# Shaping a minibinder for an ASCH domain protein

The target is an ASCH domain-containing protein from Sphingomonadales, possibly a single domain of a longer chain. The site centres on a beta strand and the loop after it, flanked by helices and another strand.

Target sequence: MADRLLAFVLGGSKRATCWSVADGQQTQLGKKMVVLDGFGKPRAVVETVELEQRRFCDVDWQFALDEGEGDRALEDWRRGHQNYFARNGGFDPEMMLWCERFRLVEVIGD

Starting minibinder, 85 residues: MRFKPSEVLDVYMIGGRFMLPVRMESGEVLAVIDAGKSSTERPSIEEQARAWEGLIEYLAASGEFSDEFIEELRRRVREVVERAR

The two are predicted to dock like this:
Amino acid sequence: MADRLLAFVLGGSKRATCWSVADGQQTQLGKKMVVLDGFGKPRAVVETVELEQRRFCDVDWQFALDEGEGDRALEDWRRGHQNYFARNGGFDPEMMLWCERFRLVEVIGD
Amino acid sequence: MRFKPSEVLDVYMIGGRFMLPVRMESGEVLAVIDAGKSSTERPSIEEQARAWEGLIEYLAASGEFSDEFIEELRRRVREVVERAR
Repeated sequence: MADRLLAFVLGGSKRATCWSVADGQQTQLGKKMVVLDGFGKPRAVVETVELEQRRFCDVDWQFALDEGEGDRALEDWRRGHQNYFARNGGFDPEMMLWCERFRLVEVIGD
Repeated sequence: MRFKPSEVLDVYMIGGRFMLPVRMESGEVLAVIDAGKSSTERPSIEEQARAWEGLIEYLAASGEFSDEFIEELRRRVREVVERAR
């Protein structure tokens, strides 16, 4: 799983992520992160370029596309995330999410 | 670039994700994260542990950290993993 998501980041199709506001703020504008592959090797540097709170029900299709995990429609994104949040802390369509966009700053080579 | 941190500042978990802030030789602070959080699935704790043990081995191979520091980091990571099980 981690290697697949990393490939999407390296390929440019994944440039967003989200998580429950209840989990806390995990980044800030301009913060850089080094992303590991599934074996712990550093592979990429990303930088937070947008960060905002939105209700789950207000997330739009463009954000879902930017999250880049292969959803074919907003309803697919909603179903997958509802199931995820229901397993991980509870789901409410009005729950607040941190919504982040990031850019690929650098690819770390071998 | 090569990833060559000069200092590991912390190890913690927030929202089910390991976070490892480091200082680079340039003085810049970055957080190290695994790629494992899917928008619809979470990696097993064993998958996360494998990635973080792999990072520890990567840092050990860098030559930038004492054996004592590496062992303390390993102990802290294992503690976080055990709490998450």

In the starting model, binder Ala31, Ile33 and Ala35 form backbone hydrogen bonds with target Lys32, Val34 and Leu36, pairing two strands. A binder helix lies over target Leu36 and Pro42, and loops reach out on either side.

All structures here are computed, and each mutation's effect is inferred from the predicted interface rather than measured. Each round mutates the running best binder and is compared with it.

## The helix and the N-terminal loop

Round 1. What happens on mutating glycine 54 to valine in the binder's helix?

Prediction: The design ranks far worse. Gly54 only grazes target Phe39 and Gly40, and with valine the binder cannot be placed reliably. A beta-branched residue may suit this helical position poorly, but there are no dependable new contacts to inspect.

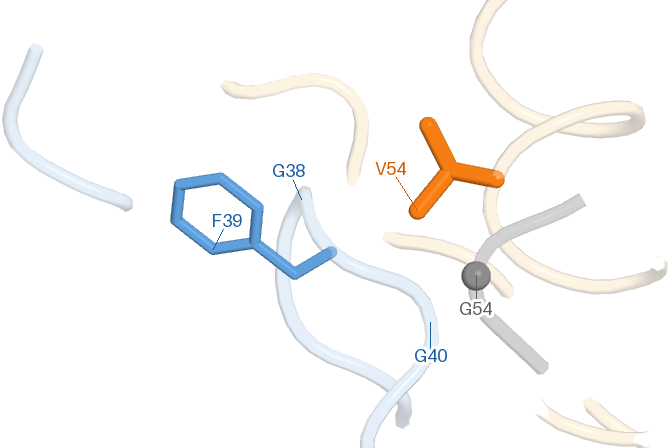
Glycine 54 to valine, with the old residue in gray, the new side chain in orange and target Gly38, Phe39 and Gly40 in blue. The close-ups each come from a single predicted structure, whose polar contacts are dashed; the text counts only contacts that most of the models share.

Round 2. What about glycine 54 to alanine?

Prediction: The effect is strongly negative, again with no trustworthy model of the complex. Alanine normally favors helices, so the cause may lie in how the helix meets target Phe39 and Gly40. The starting design remains the running best.

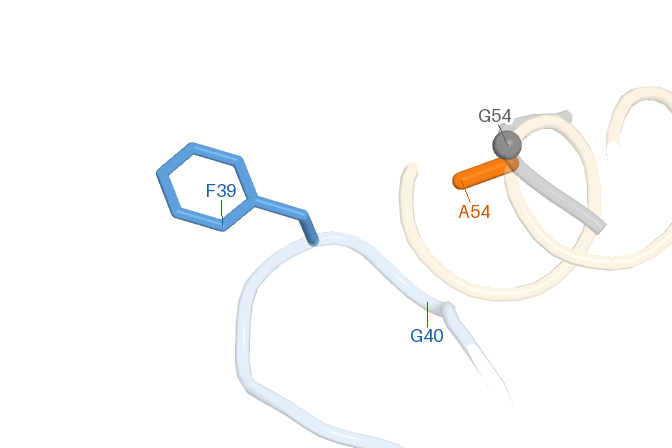
Glycine 54 to alanine, beside target Phe39 and Gly40.

Round 3. How does tryptophan 52 to phenylalanine, in the same helix, fare?

Prediction: It ranks better and becomes the running best. Trp52 rests against target Leu36, whereas the smaller Phe52 has no consistent target partner in this model. Elsewhere, binder Lys37 gains a salt bridge to target Glu100 and backbone hydrogen bonds to target Lys14 and Thr17, while some other loop contacts disappear. The smaller ring may let the binder settle differently.

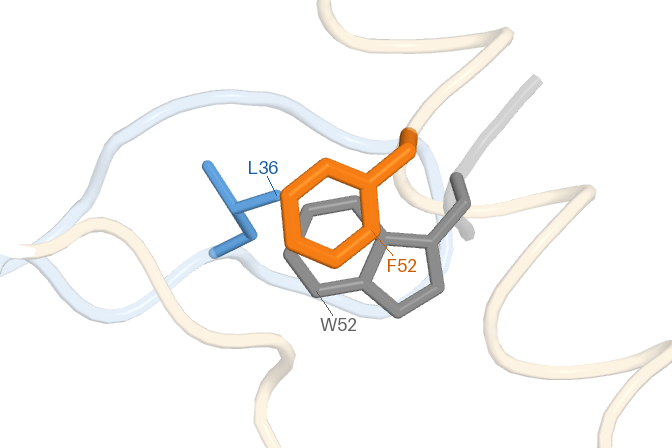
Tryptophan 52 to phenylalanine, with target Leu36.

Round 4. What does phenylalanine 3 to tyrosine do in the N-terminal loop?

Prediction: The effect is negative. Phe3 lies on the nonpolar target residues Val34 and Pro42, while Tyr3 shifts to target Val45 and Glu106. That glutamate also trades its contacts with binder Met1 for a salt bridge with binder Arg2. The added hydroxyl may make the ring less suited to its original patch.

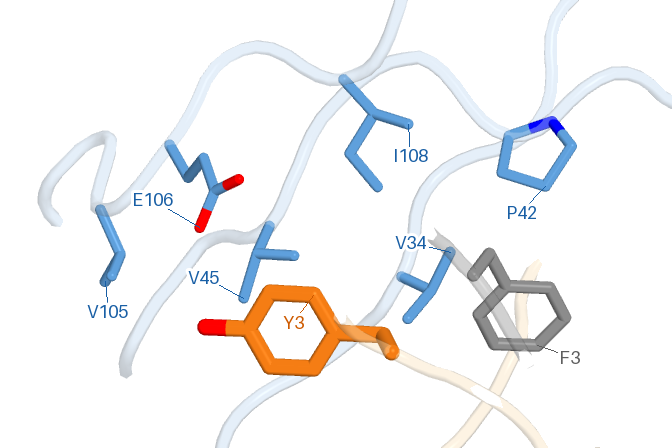
Phenylalanine 3 to tyrosine, among target Val34, Pro42, Val45 and Glu106.

## The strands and the adjoining loop

Round 5. What comes of two strand mutations, isoleucine 14 to serine and alanine 35 to proline?

Prediction: The pair ranks worse. Ile14 leans on target Gln26; serine instead hydrogen bonds with it and with the backbone of target Asp23. Pro35 touches target Ala2 and Asp37, but binder positions 33 and 35 both lose backbone hydrogen bonds to target Leu36. Proline lacks an amide hydrogen, so disrupted strand pairing is a likely cause, though neither mutation is tested alone.

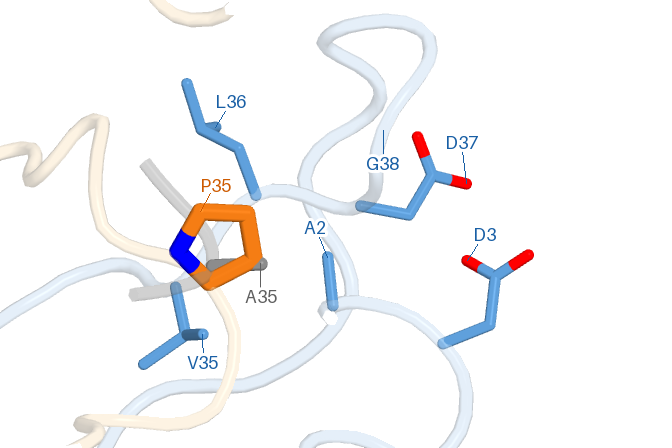
Alanine 35 to proline, near target Ala2, Leu36 and Asp37.

Round 6. How does the design respond to glutamate 41 to methionine, in the loop after the pairing strand?

Prediction: Its rank is essentially unchanged, and the mutation is not kept. Glu41 brushes target Arg4 and Tyr84, while methionine settles against target Met1. A nonpolar contact at the very end of a chain may be worth little.

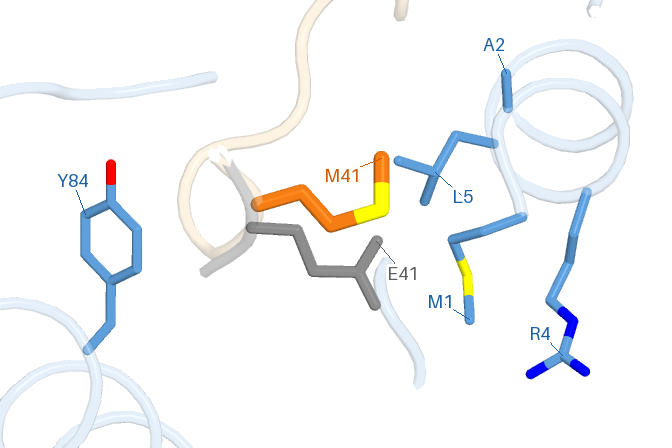
Glutamate 41 to methionine, with target Met1, Arg4 and Tyr84.

Round 7. What follows from phenylalanine 18 to leucine together with leucine 30 to lysine?

Prediction: The effect is positive, and both are carried forward. Strand position 18 has no lasting target contact with either residue. On the pairing strand, Lys30 keeps leucine's contacts with target Lys32 and Val34 and adds target Val45, while binder Met1 leaves target Glu106. Lysine's long hydrocarbon stem can pack while its charge stays solvated, which may suit this spot, but the credit belongs to the pair.

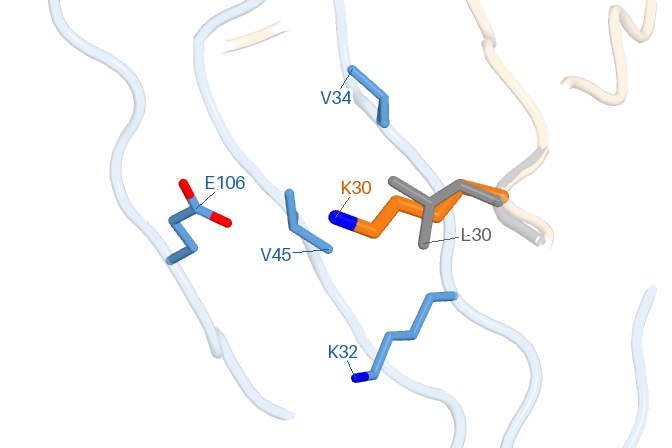
Leucine 30 to lysine, with target Lys32, Val34, Val45 and Glu106.

Round 8. And aspartate 34 to valine, further along the binder's pairing strand?

Prediction: This ranks better and is the new running best. Both residues only skim target Leu36, but binder Ala35 gains packing against target Leu6, and binder Leu55 against target Gly40. Valine favors strands much more than aspartate does, so it may help by steadying the backbone.

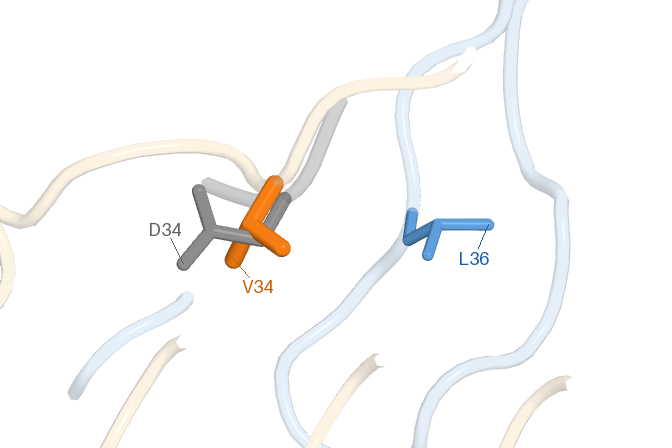
Aspartate 34 to valine, beside target Leu36.

## Around target Leu36, Pro42 and Glu106

Round 9. What if phenylalanine 3 to glutamate is combined with leucine 55 to isoleucine in the helix?

Prediction: The result ranks far worse. Glu3 gives up the ring's contacts with target Val34 and Pro42. Ile55 still meets target Leu36 and Pro42 but no longer Gly40, and binder Ser39 switches from target Glu69 to Glu67. A charge is probably a poor substitute on a nonpolar patch, although either mutation could contribute.

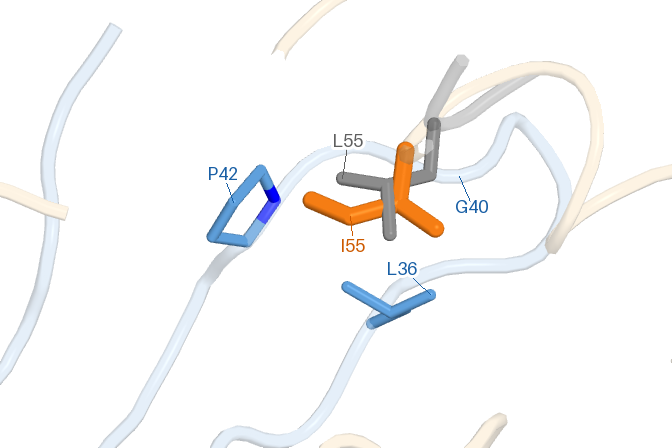
Leucine 55 to isoleucine, with target Leu36, Gly40 and Pro42.

Round 10. What is the effect of phenylalanine 52 to aspartate?

Prediction: It is strongly negative. In the current running best, Phe52 does rest on target Leu36; with aspartate, no reliable arrangement of the complex emerges. Since tryptophan and phenylalanine are both accommodated, this helix position probably needs hydrophobic bulk, whether for the interface or for the binder's own fold.

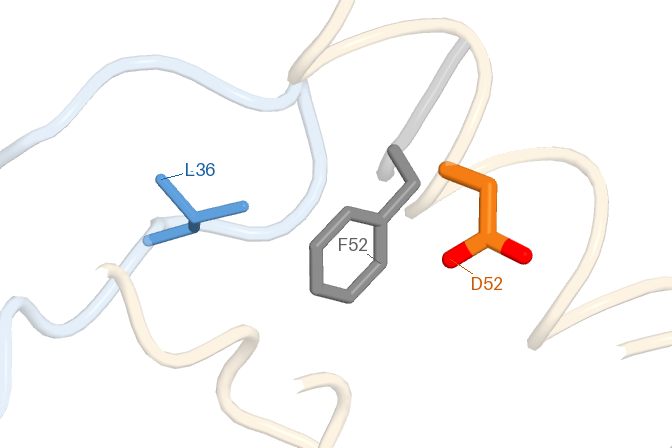
Phenylalanine 52 to aspartate near target Leu36, with the variant overlaid on the earlier design's pose.

Round 11. How does phenylalanine 3 to tyrosine fare alongside valine 32 to isoleucine in the pairing strand?

Prediction: The combination ranks worse. Ile32 contacts target Leu36 just as valine does. Tyr3 leaves target Val34 and Pro42 for Val45 and Ile108, and hydrogen bonds to target Glu106. The resemblance to round 4 suggests that tyrosine carries the cost.

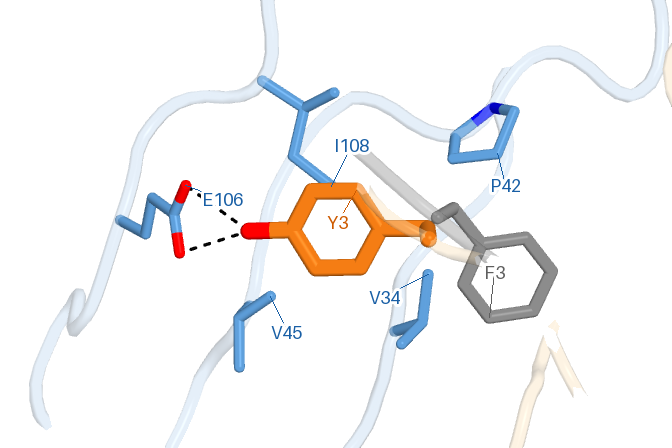
Phenylalanine 3 to tyrosine, with target Val34, Pro42, Val45, Glu106 and Ile108.

Round 12. What about arginine 2 to alanine with phenylalanine 3 to tyrosine?

Prediction: There is a large negative effect. Here Tyr3 stays on target Val34 and Pro42, but Ala2 cannot make arginine's salt bridge to target Glu106. Binder Ser39 and Thr40 also lose hydrogen bonds to target Glu69 and Arg87, respectively. The drop exceeds that for tyrosine alone in an earlier design, suggesting that Arg2 matters.

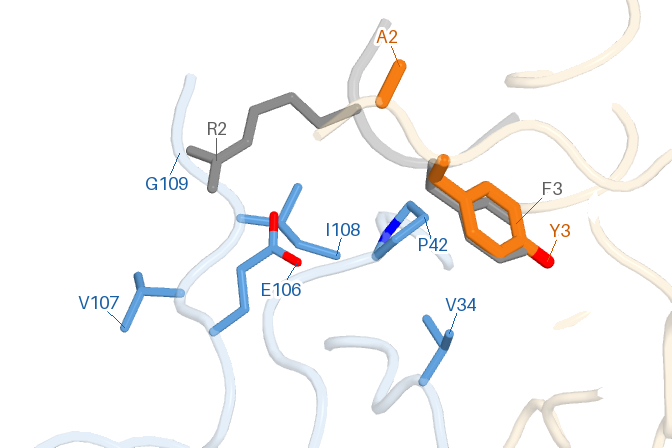
Arginine 2 to alanine and phenylalanine 3 to tyrosine, with target Val34, Pro42 and Glu106.

Round 13. And arginine 2 to aspartate with phenylalanine 3 to tyrosine?

Prediction: This too ranks far worse. Tyr3 again keeps the ring's contacts, but the salt bridge gives way to Asp2 close to target Glu106, where the two negative charges probably repel. Binder Ser39 also loses its hydrogen bonds to target Glu69.

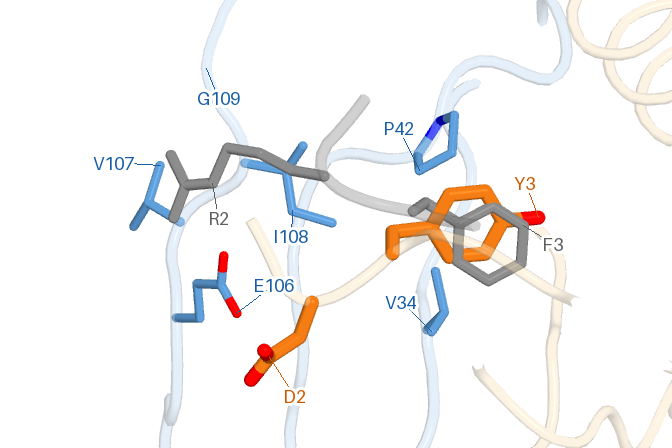
Arginine 2 to aspartate and phenylalanine 3 to tyrosine, with target Val34, Pro42 and Glu106.

## The pairing strand and its surroundings

Round 14. What does alanine 31 to methionine do?

Prediction: The effect is neutral, so alanine stays. The backbone hydrogen bonds to target Lys32 and Val34 persist, as they need no particular side chain. Met31 adds packing against target Met33, and binder Met19 against target Gln26, without evident benefit.

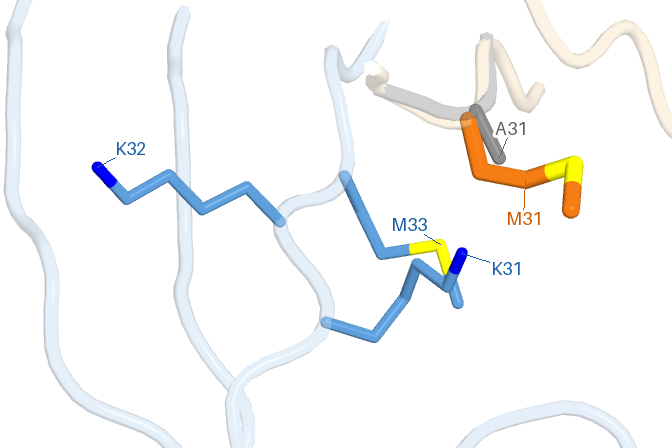
Alanine 31 to methionine, with target Lys31, Lys32 and Met33.

Round 15. What results from phenylalanine 3 to leucine plus valine 29 to methionine?

Prediction: The design ranks far worse. Leu3 does not hold the contacts with target Val34 and Pro42, and strand position 29 has no regular target partner before or after. Binder Ser39 again lets go of target Glu69. Position 3 may need a ring's reach as well as hydrophobicity, though Met29 could share the blame.

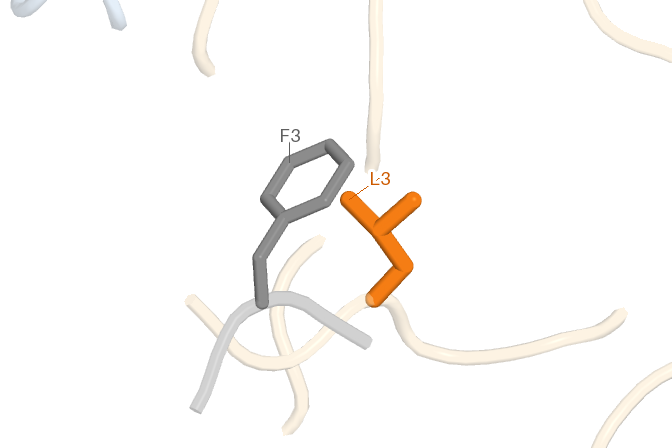
Phenylalanine 3 to leucine, with the old binder overlaid on the new pose.

Round 16. How do glycine 54 to arginine and leucine 55 to phenylalanine fare together?

Prediction: They rank worse and are not kept. Where glycine makes only glancing contact, Arg54 lies along target Phe39 and hydrogen bonds to the backbone of target Gly38, so a side chain can fit here. Phe55 retains leucine's target partners, Leu36, Gly40 and Pro42. However, binder Ala35 loses target Leu6 and binder Ser39 loses target Glu69, perhaps because the added bulk shifts the binder.

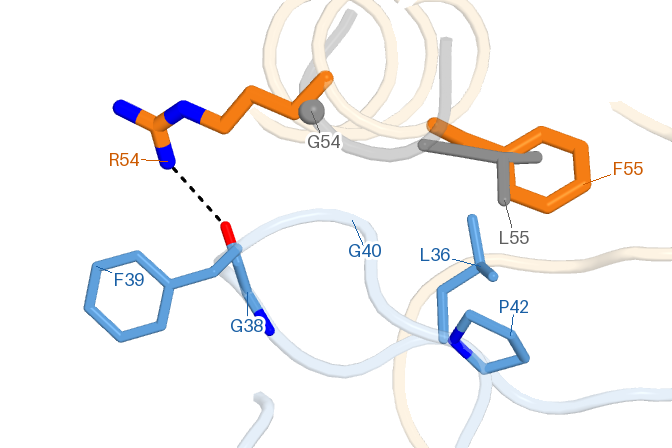
Glycine 54 to arginine and leucine 55 to phenylalanine, with target Leu36, Gly38, Phe39, Gly40 and Pro42.

## The whole interface

The overall best is the design from round 8. It carries tryptophan 52 to phenylalanine, phenylalanine 18 to leucine, leucine 30 to lysine and aspartate 34 to valine. It ranks far better than the start, and its interface is predicted with confidence.

Final sequence: MRFKPSEVLDVYMIGGRLMLPVRMESGEVKAVIVAGKSSTERPSIEEQARAFEGLIEYLAASGEFSDEFIEELRRRVREVVERAR

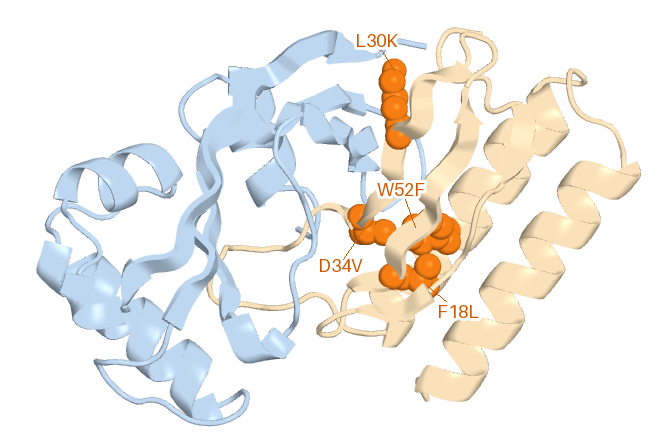
The final complex, with the target in pale blue, the binder in pale orange and the side chains that differ from the start as orange spheres.

The predictions favor a binder strand whose positions 31, 33 and 35 pair with the backbone of target Lys32, Val34 and Leu36. Strand-forming valine is preferred to aspartate at binder position 34, and Lys30 is favored in company with Leu18.

Around that strand, the models favor nonpolar cover: binder Phe3 on target Val34 and Pro42, binder Phe52 on target Leu36, and binder Leu55 on target Leu36, Gly40 and Pro42, with glycine kept at binder position 54. Polar contacts complete the interface, including binder Arg2 with target Glu106 and binder Ser39 with target Glu69 and His81, although Ser39 itself is never mutated.

The predictions argue against tyrosine at binder position 3, aspartate at 52, and alanine or valine at 54. From paired mutations only, they also discourage glutamate or leucine at 3, proline at 35 and the loss of Arg2. Extra methionine contacts at 31 or 41 bring no predicted gain.